The target was a (2Fe-2S) ferredoxin domain-containing protein from Bacillota.

Target sequence: MVVQVCVGSSCHLKGSEKIVELLQKYVAEGHYEDDVVLTGSFCTGRCNRLGVTVAVDDEAVTGVTEENFKEFWNDKVLKKLAKNEL

Starting antibody Fv, numbered sequentially along each chain: VH: EVQLVQSGAEVKKPGESLKISCKGSGYTFTGYYIGWVRQMPGKGLEWMGIIAVEVSLARYSPSFQGQVTISADKSISTAYLQWSSLKASDTAMYYCARKPGGRRGPHHFDYWGQGTLVTVSS VL: QSVLTQPPSVSGAPGQRVTISCTGSSSNIGAGDNVHWYQQLPGTAPKLLIYGNNKRASGVPDRFSGSKSGTSASLAITGLQSEDEADYYCQSRDEKTKQHVFGGGTKLTVL

Predicted structure:
């Protein structure tokens, strides 16, 4: 699974660095280092005012924030991993 | 020591409900999946379904879809198999078994519970 | 009818070699999915013997070995002992249906 965080200047101002830190923390704590590849990308124009855009295997998820991160992680990362591995 | 400990044997009548349990210990429960396997008297092993306990996502065999519910309570490291209305044909041994999550394994069941005998008779 | 086909029984004398076949299809073993083997001693739960086609589980003696070719797999047991008398099951995953599938089981008798 490839997870790409928009790190362009607009997404940087919306807290993309914090989202990267949270992704790194969750991957490490859950031992997903061999299942999840974290990368950055420059802004593609898909950012919105509500949060950071994160792509999960080419599915763009807009509006990711520190407040909704646990929900995003469970619903978009863990469930997708589980569907492939069940 | 990795262990899966199942609830005790059950004797039921047709139409009654039942929920049996499988408690994992000696490992990180949420790092593995729990499968359920039926063995009818004198018969082979049948995969019923599997649950990713961290996210409560289950997949069922078509033969068991809608017939049973697989669930988990990760706070007490326990998976469940339940029937809303038992039939005499549900008389069998039921095993839970652990499957490695992620790339850890090519879909094998590395540890098994001791089994729960369910007898359904009128 | 099991998705994976095994002979219902095999037998051998102490010290001999036996093999147990497991035949699948293009959607499971033939799709490159691994085959795993379980031993079920009388009155006990199944125990993992072989995983990933040919890797022995912890504590399994070297006389147990597995192989896979095409749509089939084989469990070989050398130096047969009376305690090897059990039911043996193969298992794989079907890529078309996303199901875990077991063979029908093989009863090994040690004469």
């Amino acid at each position: 699974m490839v997870v790409q965080v928009c790190v362009g200047s607009s997404c940087h101002l919306k807290g993309s660095e914090k989202i990267v830190e949270l992704l790194q923390k969750y991957v490490a704590e859950g031992h997903y280092e061999d299942d999840v590849v974290l990368t950055g990308s420059f802004c593609t124009g898909r950012c919105n005012r509500l949060g950071v855009t994160v792509a999960v295997d080419d599915e763009a998820v807009t509006g990711v924030t520190e407040e909704n991160f646990k929900e995003f992680w469970n619903d978009k990362v863990l469930k997708k991993l589980a569907k492939n591995e069940l | 020591e990795v262990q899966l400990v199942q609830s005790g044997a059950e004797v039921k009548k047709p139409g009654e409900s039942l929920k049996i349990s499988c408690k994992g210990s000696g490992y990180t429960f949420t790092g593995y999946y729990i499968g359920w396997v039926r063995q009818m008297p004198g018969k082979g092993l049948e995969w019923m379904g599997i649950i990713a306990v961290e996210v409560s996502l289950a997949r069922y065999s078509p033969s068991f879809q809608g017939q049973v519910t697989i669930s988990a309570d990760k706070s007490i490291s326990t998976a469940y198999l339940q029937w809303s209305s038992l039939k005499a044909s549900d008389t069998a041994m039921y095993y839970c078994a652990r499957k490695p999550g992620g790339r850890r394994g090519p879909h094998h069941f590395d540890y098994w519970g001791q089994g729960t005998l369910v007898t359904v008779s009128s | 009818q099991s998705v994976l086909t095994q002979p219902p029984s095999v037998s051998g004398a102490p010290g001999q070699r036996v093999t147990i076949s497991c035949t699948g299809s293009s959607s499971n073993i033939g799709a490159g999915d691994n085959v795993h083997w379980y031993q079920q001693l009388p009155g006990t739960a199944p125990k993992l013997l072989i995983y990933g086609n040919n890797k022995r589980a912890s504590g399994v003696p070297d006389r147990f070995s597995g192989s896979k070719s095409g749509t089939s797999a084989s469990l070989a047991i050398t130096g047969l002992q009376s305690e090897d008398e059990a039911d043996y099951y193969c298992q794989s995953r079907d890529e078309k249906t996303k199901q875990h599938v077991f063979g029908g089981g093989t009863k090994l008798t040690v004469l």

All structures, and all gains or losses in binding, were computed rather than measured.

The first variant was heavy Y33H/I51W. Heavy Y33, in CDR-H1, lay against target A82, E85 and L86 and hydrogen-bonded to E85, while heavy I51, in CDR-H2, grazed target L86. With these mutations, the binder was predicted to hold the target less tightly, so the starting design remained the current lead. No reliable pose emerged. The smaller ring or the bulky tryptophan could have been responsible.

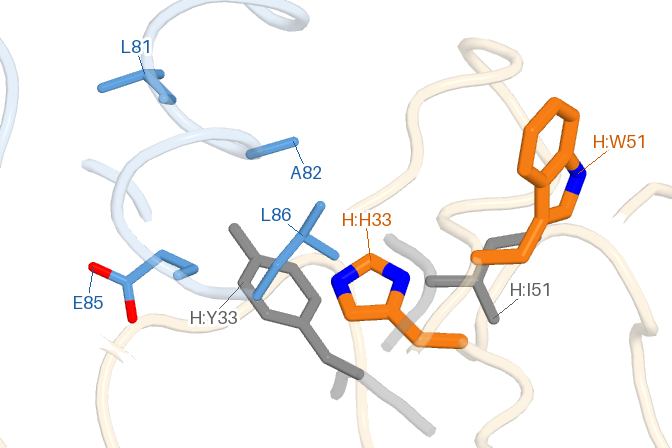
Heavy Y33H/I51W near target L81, A82, E85 and L86, with old side chains in gray, new ones in orange and target residues in blue. Here and below, any dashes link polar atoms that lie close in one sampled model; the description keeps to bonds found in a majority of the models.

Light R93S replaced a CDR-L3 arginine that hydrogen-bonded to the backbone of target L86. This variant was modelled as binding less tightly than the current lead. Its placement was uncertain, but serine was probably too short to reach the target's last residue.

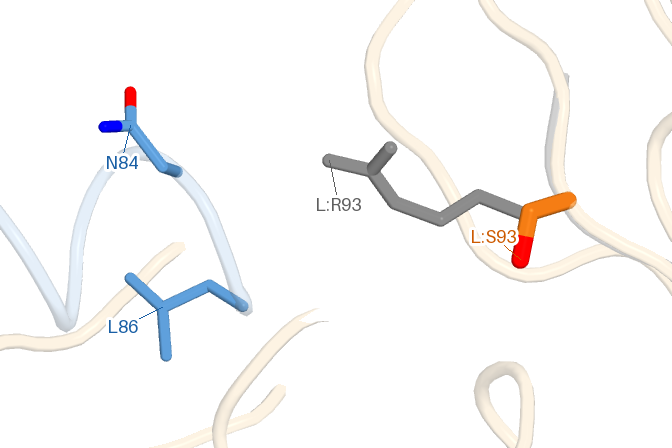
Light R93S, laid onto the earlier design's pose, with target N84 and L86.

Light H100F changed another CDR-L3 residue, which rested against target L86. In this variant, the computed association was weaker than in the current lead. No dependable structure was available to explain why, although phenylalanine lacks histidine's ability to form hydrogen bonds.

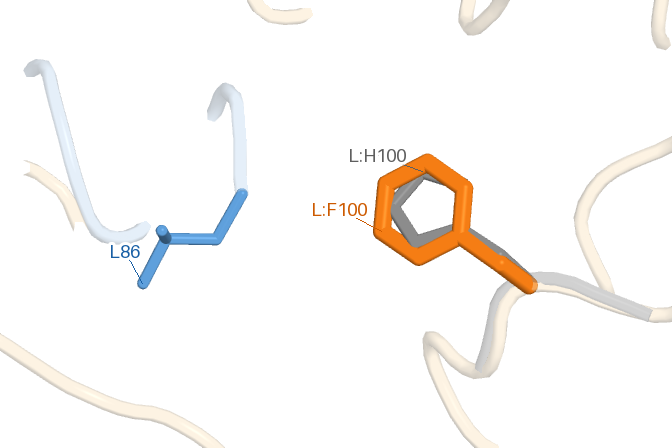
Light H100F, laid onto the earlier design's pose, with target L86.

Heavy A58Q lengthened a CDR-H2 residue that had no consistent contact with the target. Introducing it gave tighter predicted binding, and the variant became the current lead. The glutamine only brushed target L86, while heavy Y33 and the heavy G102 backbone lost their hydrogen bonds to target E85. These contacts did not explain the gain.

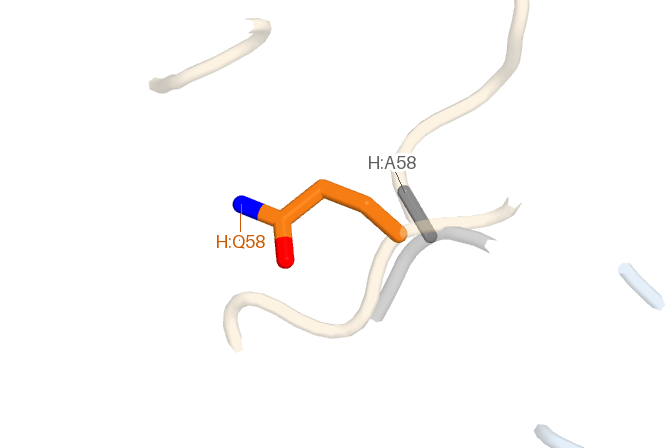
Heavy A58Q, with no target residue close enough to be drawn.

Next came heavy G105H in CDR-H3 together with light D94N in CDR-L3. Neither original residue engaged the target consistently. Predicted binding went up, and both mutations joined heavy A58Q in the current lead.

Heavy H105 now lay against target H31. Heavy Y32 also met and hydrogen-bonded to that histidine, and heavy Y33 bonded to target Y32, while heavy L57 left target A82 and L86. Light N94 made no lasting contact, so the new histidine seemed the likelier contributor, although this variant alone could not separate the two.

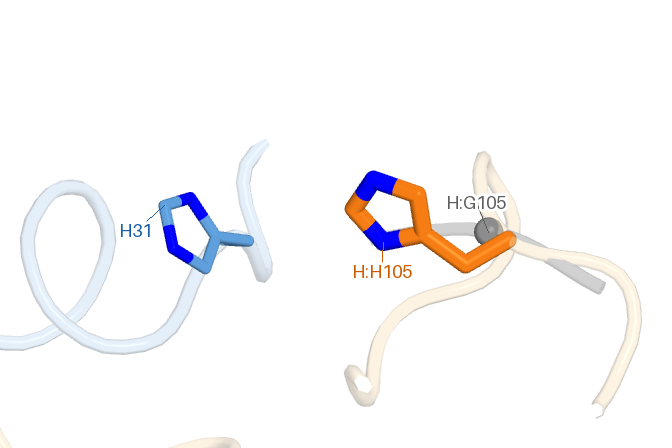
Heavy G105H beside target H31, with the old binder laid onto the new pose.

Heavy K99I altered a CDR-H3 lysine that donated a hydrogen bond to the backbone of target E85. With isoleucine there, the binder was predicted to bind far less tightly. The new residue made no stable contact, and heavy Y32 and Y33 lost their links to target H31 and Y32, although light K98 reached target N84 and L86. A short, branched hydrocarbon cannot replace an amine's hydrogen bond, which may have helped position the interface.

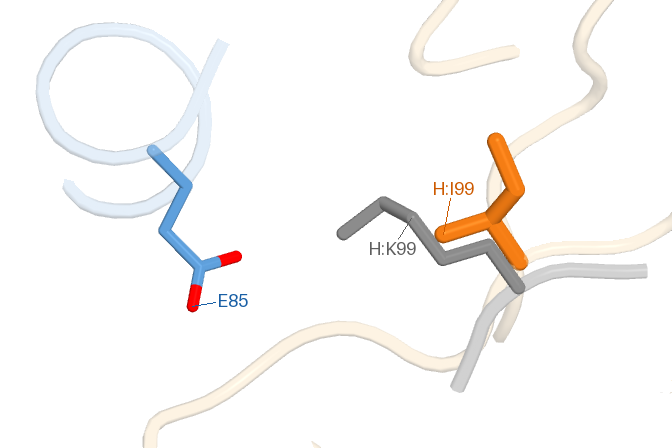
Heavy K99I with target E85.

Heavy K99R exchanged the same lysine, the partner of the target E85 backbone, for arginine. This variant was computed to bind less tightly than the current lead. Arginine kept the backbone bond, but the links from heavy Y32 and Y33 to target H31 and Y32 again disappeared. Together, the two substitutions suggested that this site needed both a hydrogen-bond donor and lysine's slender shape.

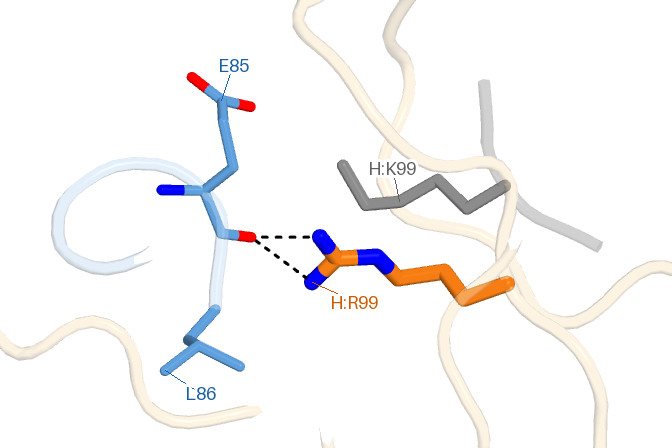
Heavy K99R with target E85 and L86.

Heavy P100V/H105G replaced a CDR-H3 proline that had no regular target contact and reverted the histidine resting on target H31. In this variant, the modelled interaction was weaker than in the current lead. Neither new residue engaged the target, and heavy Y32 and Y33 let go of target H31 and Y32. Renewed packing by heavy L57 and light H100 around target L86 did not compensate. The result fitted a useful role for heavy H105, though losing proline's rigidity may also have mattered.

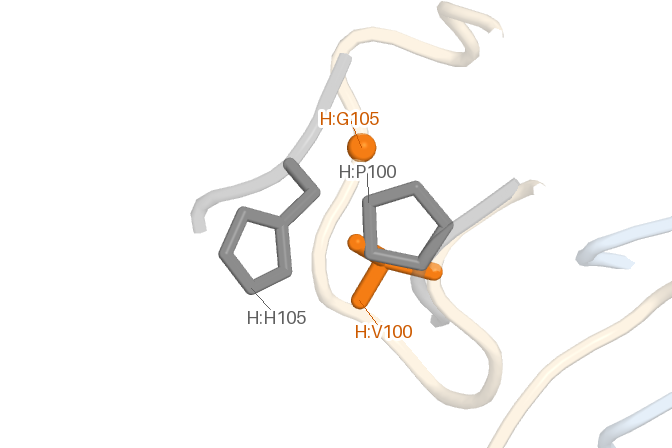
Heavy P100V/H105G, with the old binder laid onto the new pose and no target residue near enough to be drawn.

Heavy G101N/G102L added side chains to adjacent CDR-H3 glycines. The first skimmed target G30, H31 and E85, and the second bonded to E85 through its own backbone. Introducing the pair led to looser predicted binding. Heavy N101 just reached target Y32, while heavy L102 settled against target L81 and E85 without the backbone bond. Heavy Y32 and Y33 lost their links to target H31 and Y32. The loop may have needed glycine's flexibility at one or both positions.

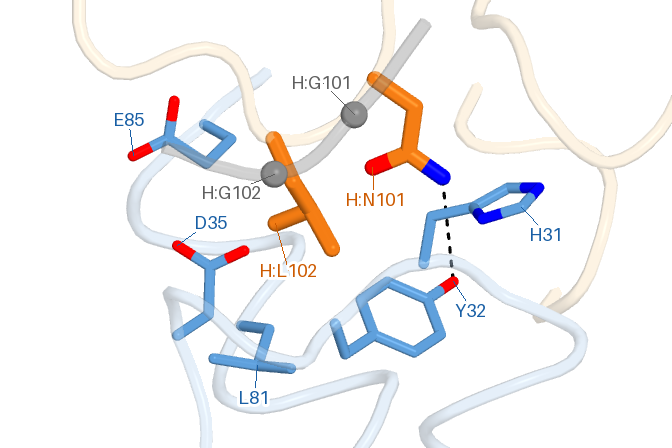
Heavy G101N/G102L among target H31, Y32, D35, L81 and E85.

Heavy R104K changed a CDR-H3 arginine that formed salt bridges with target E33 and D34 and leaned on D34. Predicted binding stayed about level, and the mutation was not carried forward. Lysine kept the bridge to target E33 and traded D34 for contact with H31, while heavy H107 lost its packing against target E85. Either positive side chain apparently suited this acidic loop.

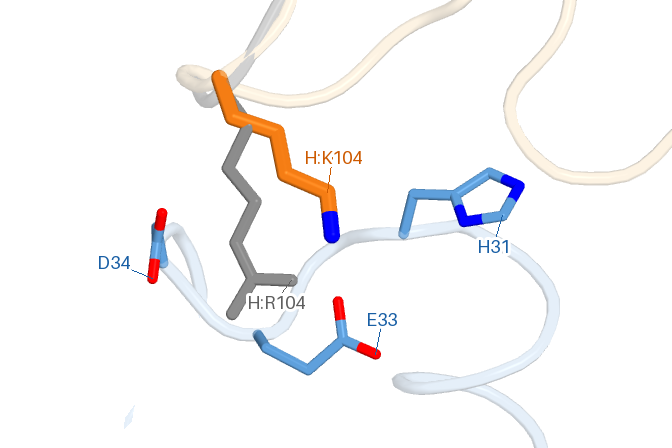
Heavy R104K with target H31, E33 and D34.

Heavy R103F replaced the neighboring arginine, which lay along target D34 and D35 and used its backbone to hydrogen-bond to D35. With phenylalanine, the binder was expected to bind less tightly. The backbone bond and packing at target D35 survived, but contact with D34 was lost, as were the links from heavy Y32 and Y33 to target H31 and Y32. A nonpolar ring was probably a poorer partner for the aspartates than a flexible, positive side chain.

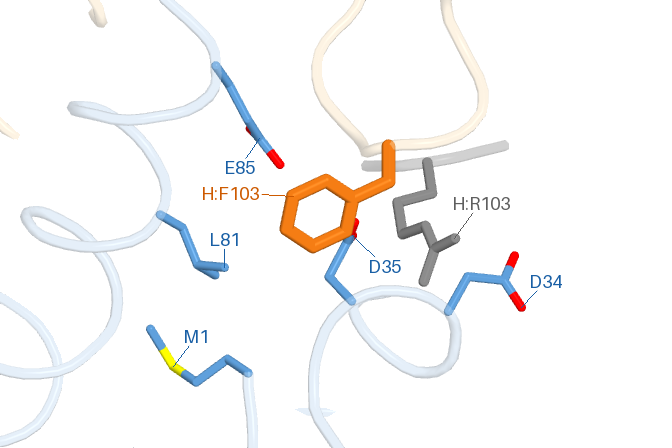
Heavy R103F with target M1, D34, D35, L81 and E85.

Heavy I51V/R59Y altered CDR-H2. Heavy I51 made glancing contact with target L86, while heavy R59 rested against L86 and hydrogen-bonded to the target backbone at K83 and L86. The variant was predicted to bind less tightly than the current lead. Valine kept the glancing contact and tyrosine the packing, but the hydrogen bonds vanished. Elsewhere, heavy T28 and T30 met target E29, and heavy T30 bonded to target W73. Losing arginine's grip on the backbone was the likelier cause, though neither mutation was tried alone.

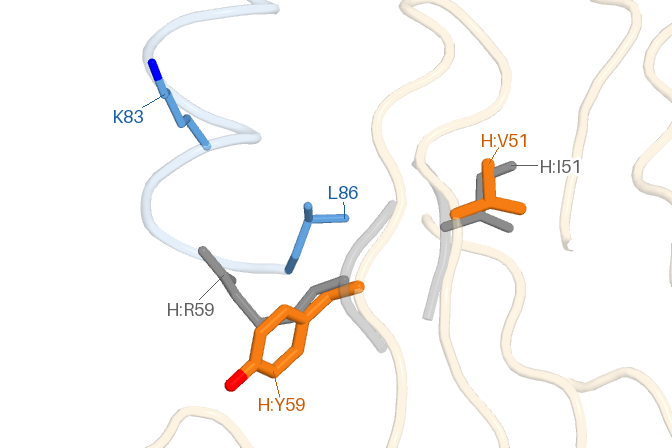
Heavy I51V/R59Y with target K83 and L86.

Heavy G31T enlarged a CDR-H1 glycine that lightly touched target G30 and Y32. In this variant, computed binding was about as strong as in the current lead, which was retained. Threonine only grazed target E29, and heavy Y32 lost its packing against target H31. There seemed to be room for a small side chain, but little for it to gain.

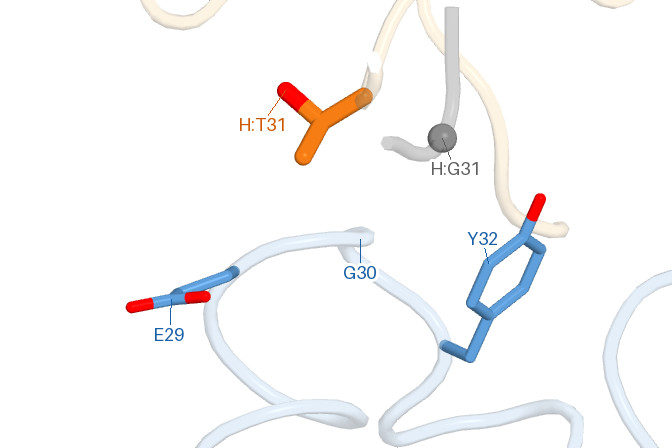
Heavy G31T with target E29, G30 and Y32.

Heavy G102H changed the CDR-H3 glycine whose backbone bonded to target E85. Introducing it left predicted binding roughly steady, and the current lead stayed in place. Histidine instead hydrogen-bonded to the backbone of target G30 and lay against target Y32. Heavy L57 regained target A82 and L86, while heavy Y32 and Y33 lost their links to target H31 and Y32. Gains and losses probably balanced, suggesting that those tyrosine contacts were replaceable.

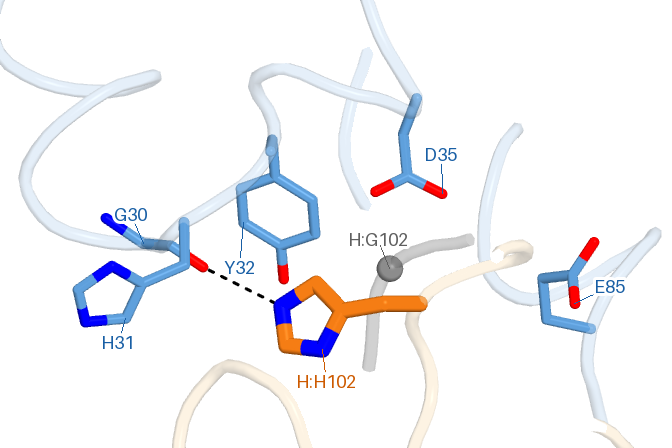
Heavy G102H with target G30, H31, Y32, D35 and E85.

Heavy T30F replaced a CDR-H1 threonine that only just reached target E29, G30, W73 and L78. Predicted binding rose, and this variant became the current lead. Phenylalanine nestled against those residues and target Y26, although heavy Y33 lost its hydrogen bond to target Y32. The larger ring probably covered a partly hydrophobic patch on the target's helices that threonine had left exposed.

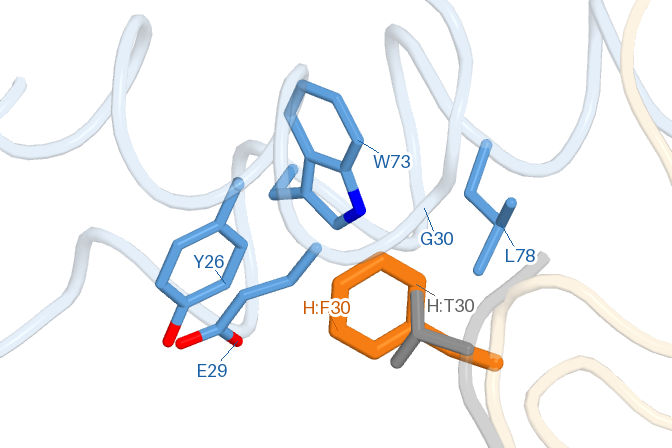
Heavy T30F with target Y26, E29, G30, W73 and L78.

Heavy R103Y changed the arginine lying along target D34 and D35, which in the current lead made both a backbone hydrogen bond and a salt bridge to D35. With tyrosine, the binder was modelled as binding less tightly. The backbone bond and packing against target D34 remained, but the salt bridge and packing at D35 were gone. As with phenylalanine, a neutral ring seemed unable to stand in for positive charge.

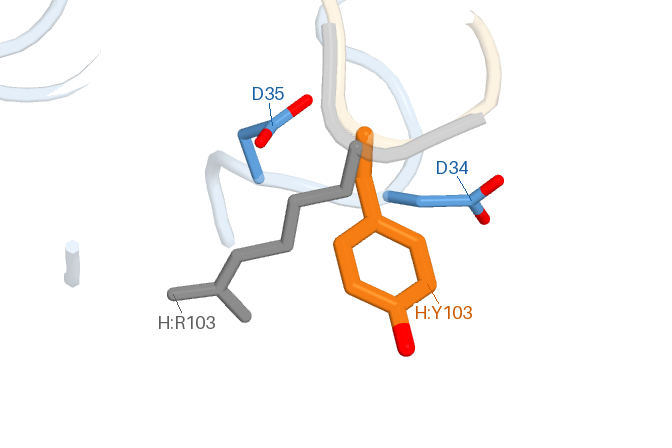
Heavy R103Y with target D34 and D35.

Heavy G31L/G101H enlarged glycines in CDR-H1 and CDR-H3. The first brushed target G30 and Y32, and the second target H31 and E85. This variant was predicted to bind far less tightly than the current lead.

Leucine pressed against target E29, G30 and Y32, and histidine met target Y32, L81 and E85 and bonded to D35. However, heavy F30 lost its packing against target E29 and L78, and heavy K99 exchanged its bond to the target E85 backbone for a salt bridge. The added bulk of either mutation may have displaced contacts more valuable than those it created.

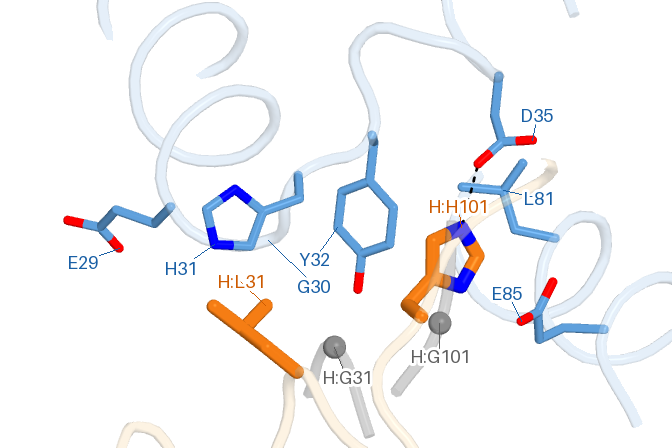
Heavy G31L/G101H among target E29, G30, H31, Y32, D35, L81 and E85.

The best design overall carried heavy T30F/A58Q/G105H and light D94N. It was predicted to bind far more tightly than the starting design, with moderate confidence in its modelled interface.

Final sequence: VH: EVQLVQSGAEVKKPGESLKISCKGSGYTFFGYYIGWVRQMPGKGLEWMGIIAVEVSLQRYSPSFQGQVTISADKSISTAYLQWSSLKASDTAMYYCARKPGGRRHPHHFDYWGQGTLVTVSS VL: QSVLTQPPSVSGAPGQRVTISCTGSSSNIGAGDNVHWYQQLPGTAPKLLIYGNNKRASGVPDRFSGSKSGTSASLAITGLQSEDEADYYCQSRNEKTKQHVFGGGTKLTVL

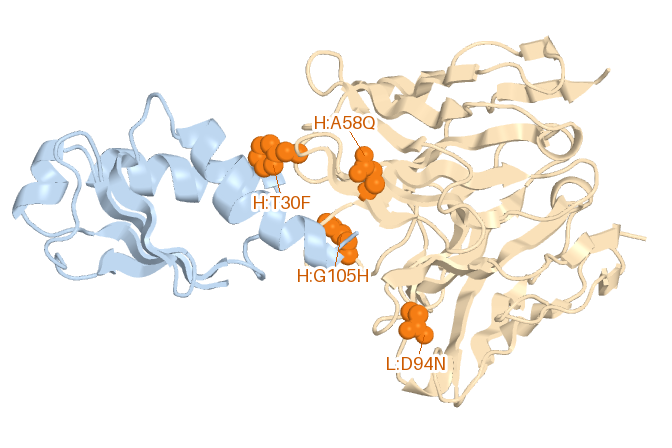
The whole final complex, with the target in pale blue, the binder in pale orange and side chains that differ from the start as orange spheres.

The predictions favored a binder that matched its chemistry to each part of this target. On the helices, they favored a large hydrophobic ring, heavy F30, against target Y26, W73 and L78, with heavy E54, V55 and L57 covering the adjoining surface. At the target's C-terminus, they favored long hydrogen-bond donors that reached the backbone from K83 to L86: heavy R59, light R93 and especially heavy K99, where even arginine fell short. Heavy Y33, I50 and H107 supplied the packing around that end.

Along the target loop from H31 to D35, the preferred arrangement placed heavy H105 against the histidine and positive residues opposite the acids, with arginine at heavy 103 and either arginine or lysine at heavy 104. Heavy Q58 helped for no evident reason, and the effect of light N94 was never isolated.

The changes to avoid were removing the donors to the target backbone, putting neutral aromatic rings at heavy 103, and enlarging heavy G101 together with G31 or G102. Heavy G31T and G102H were each tolerated alone, but extra contacts were no guarantee of tighter predicted binding.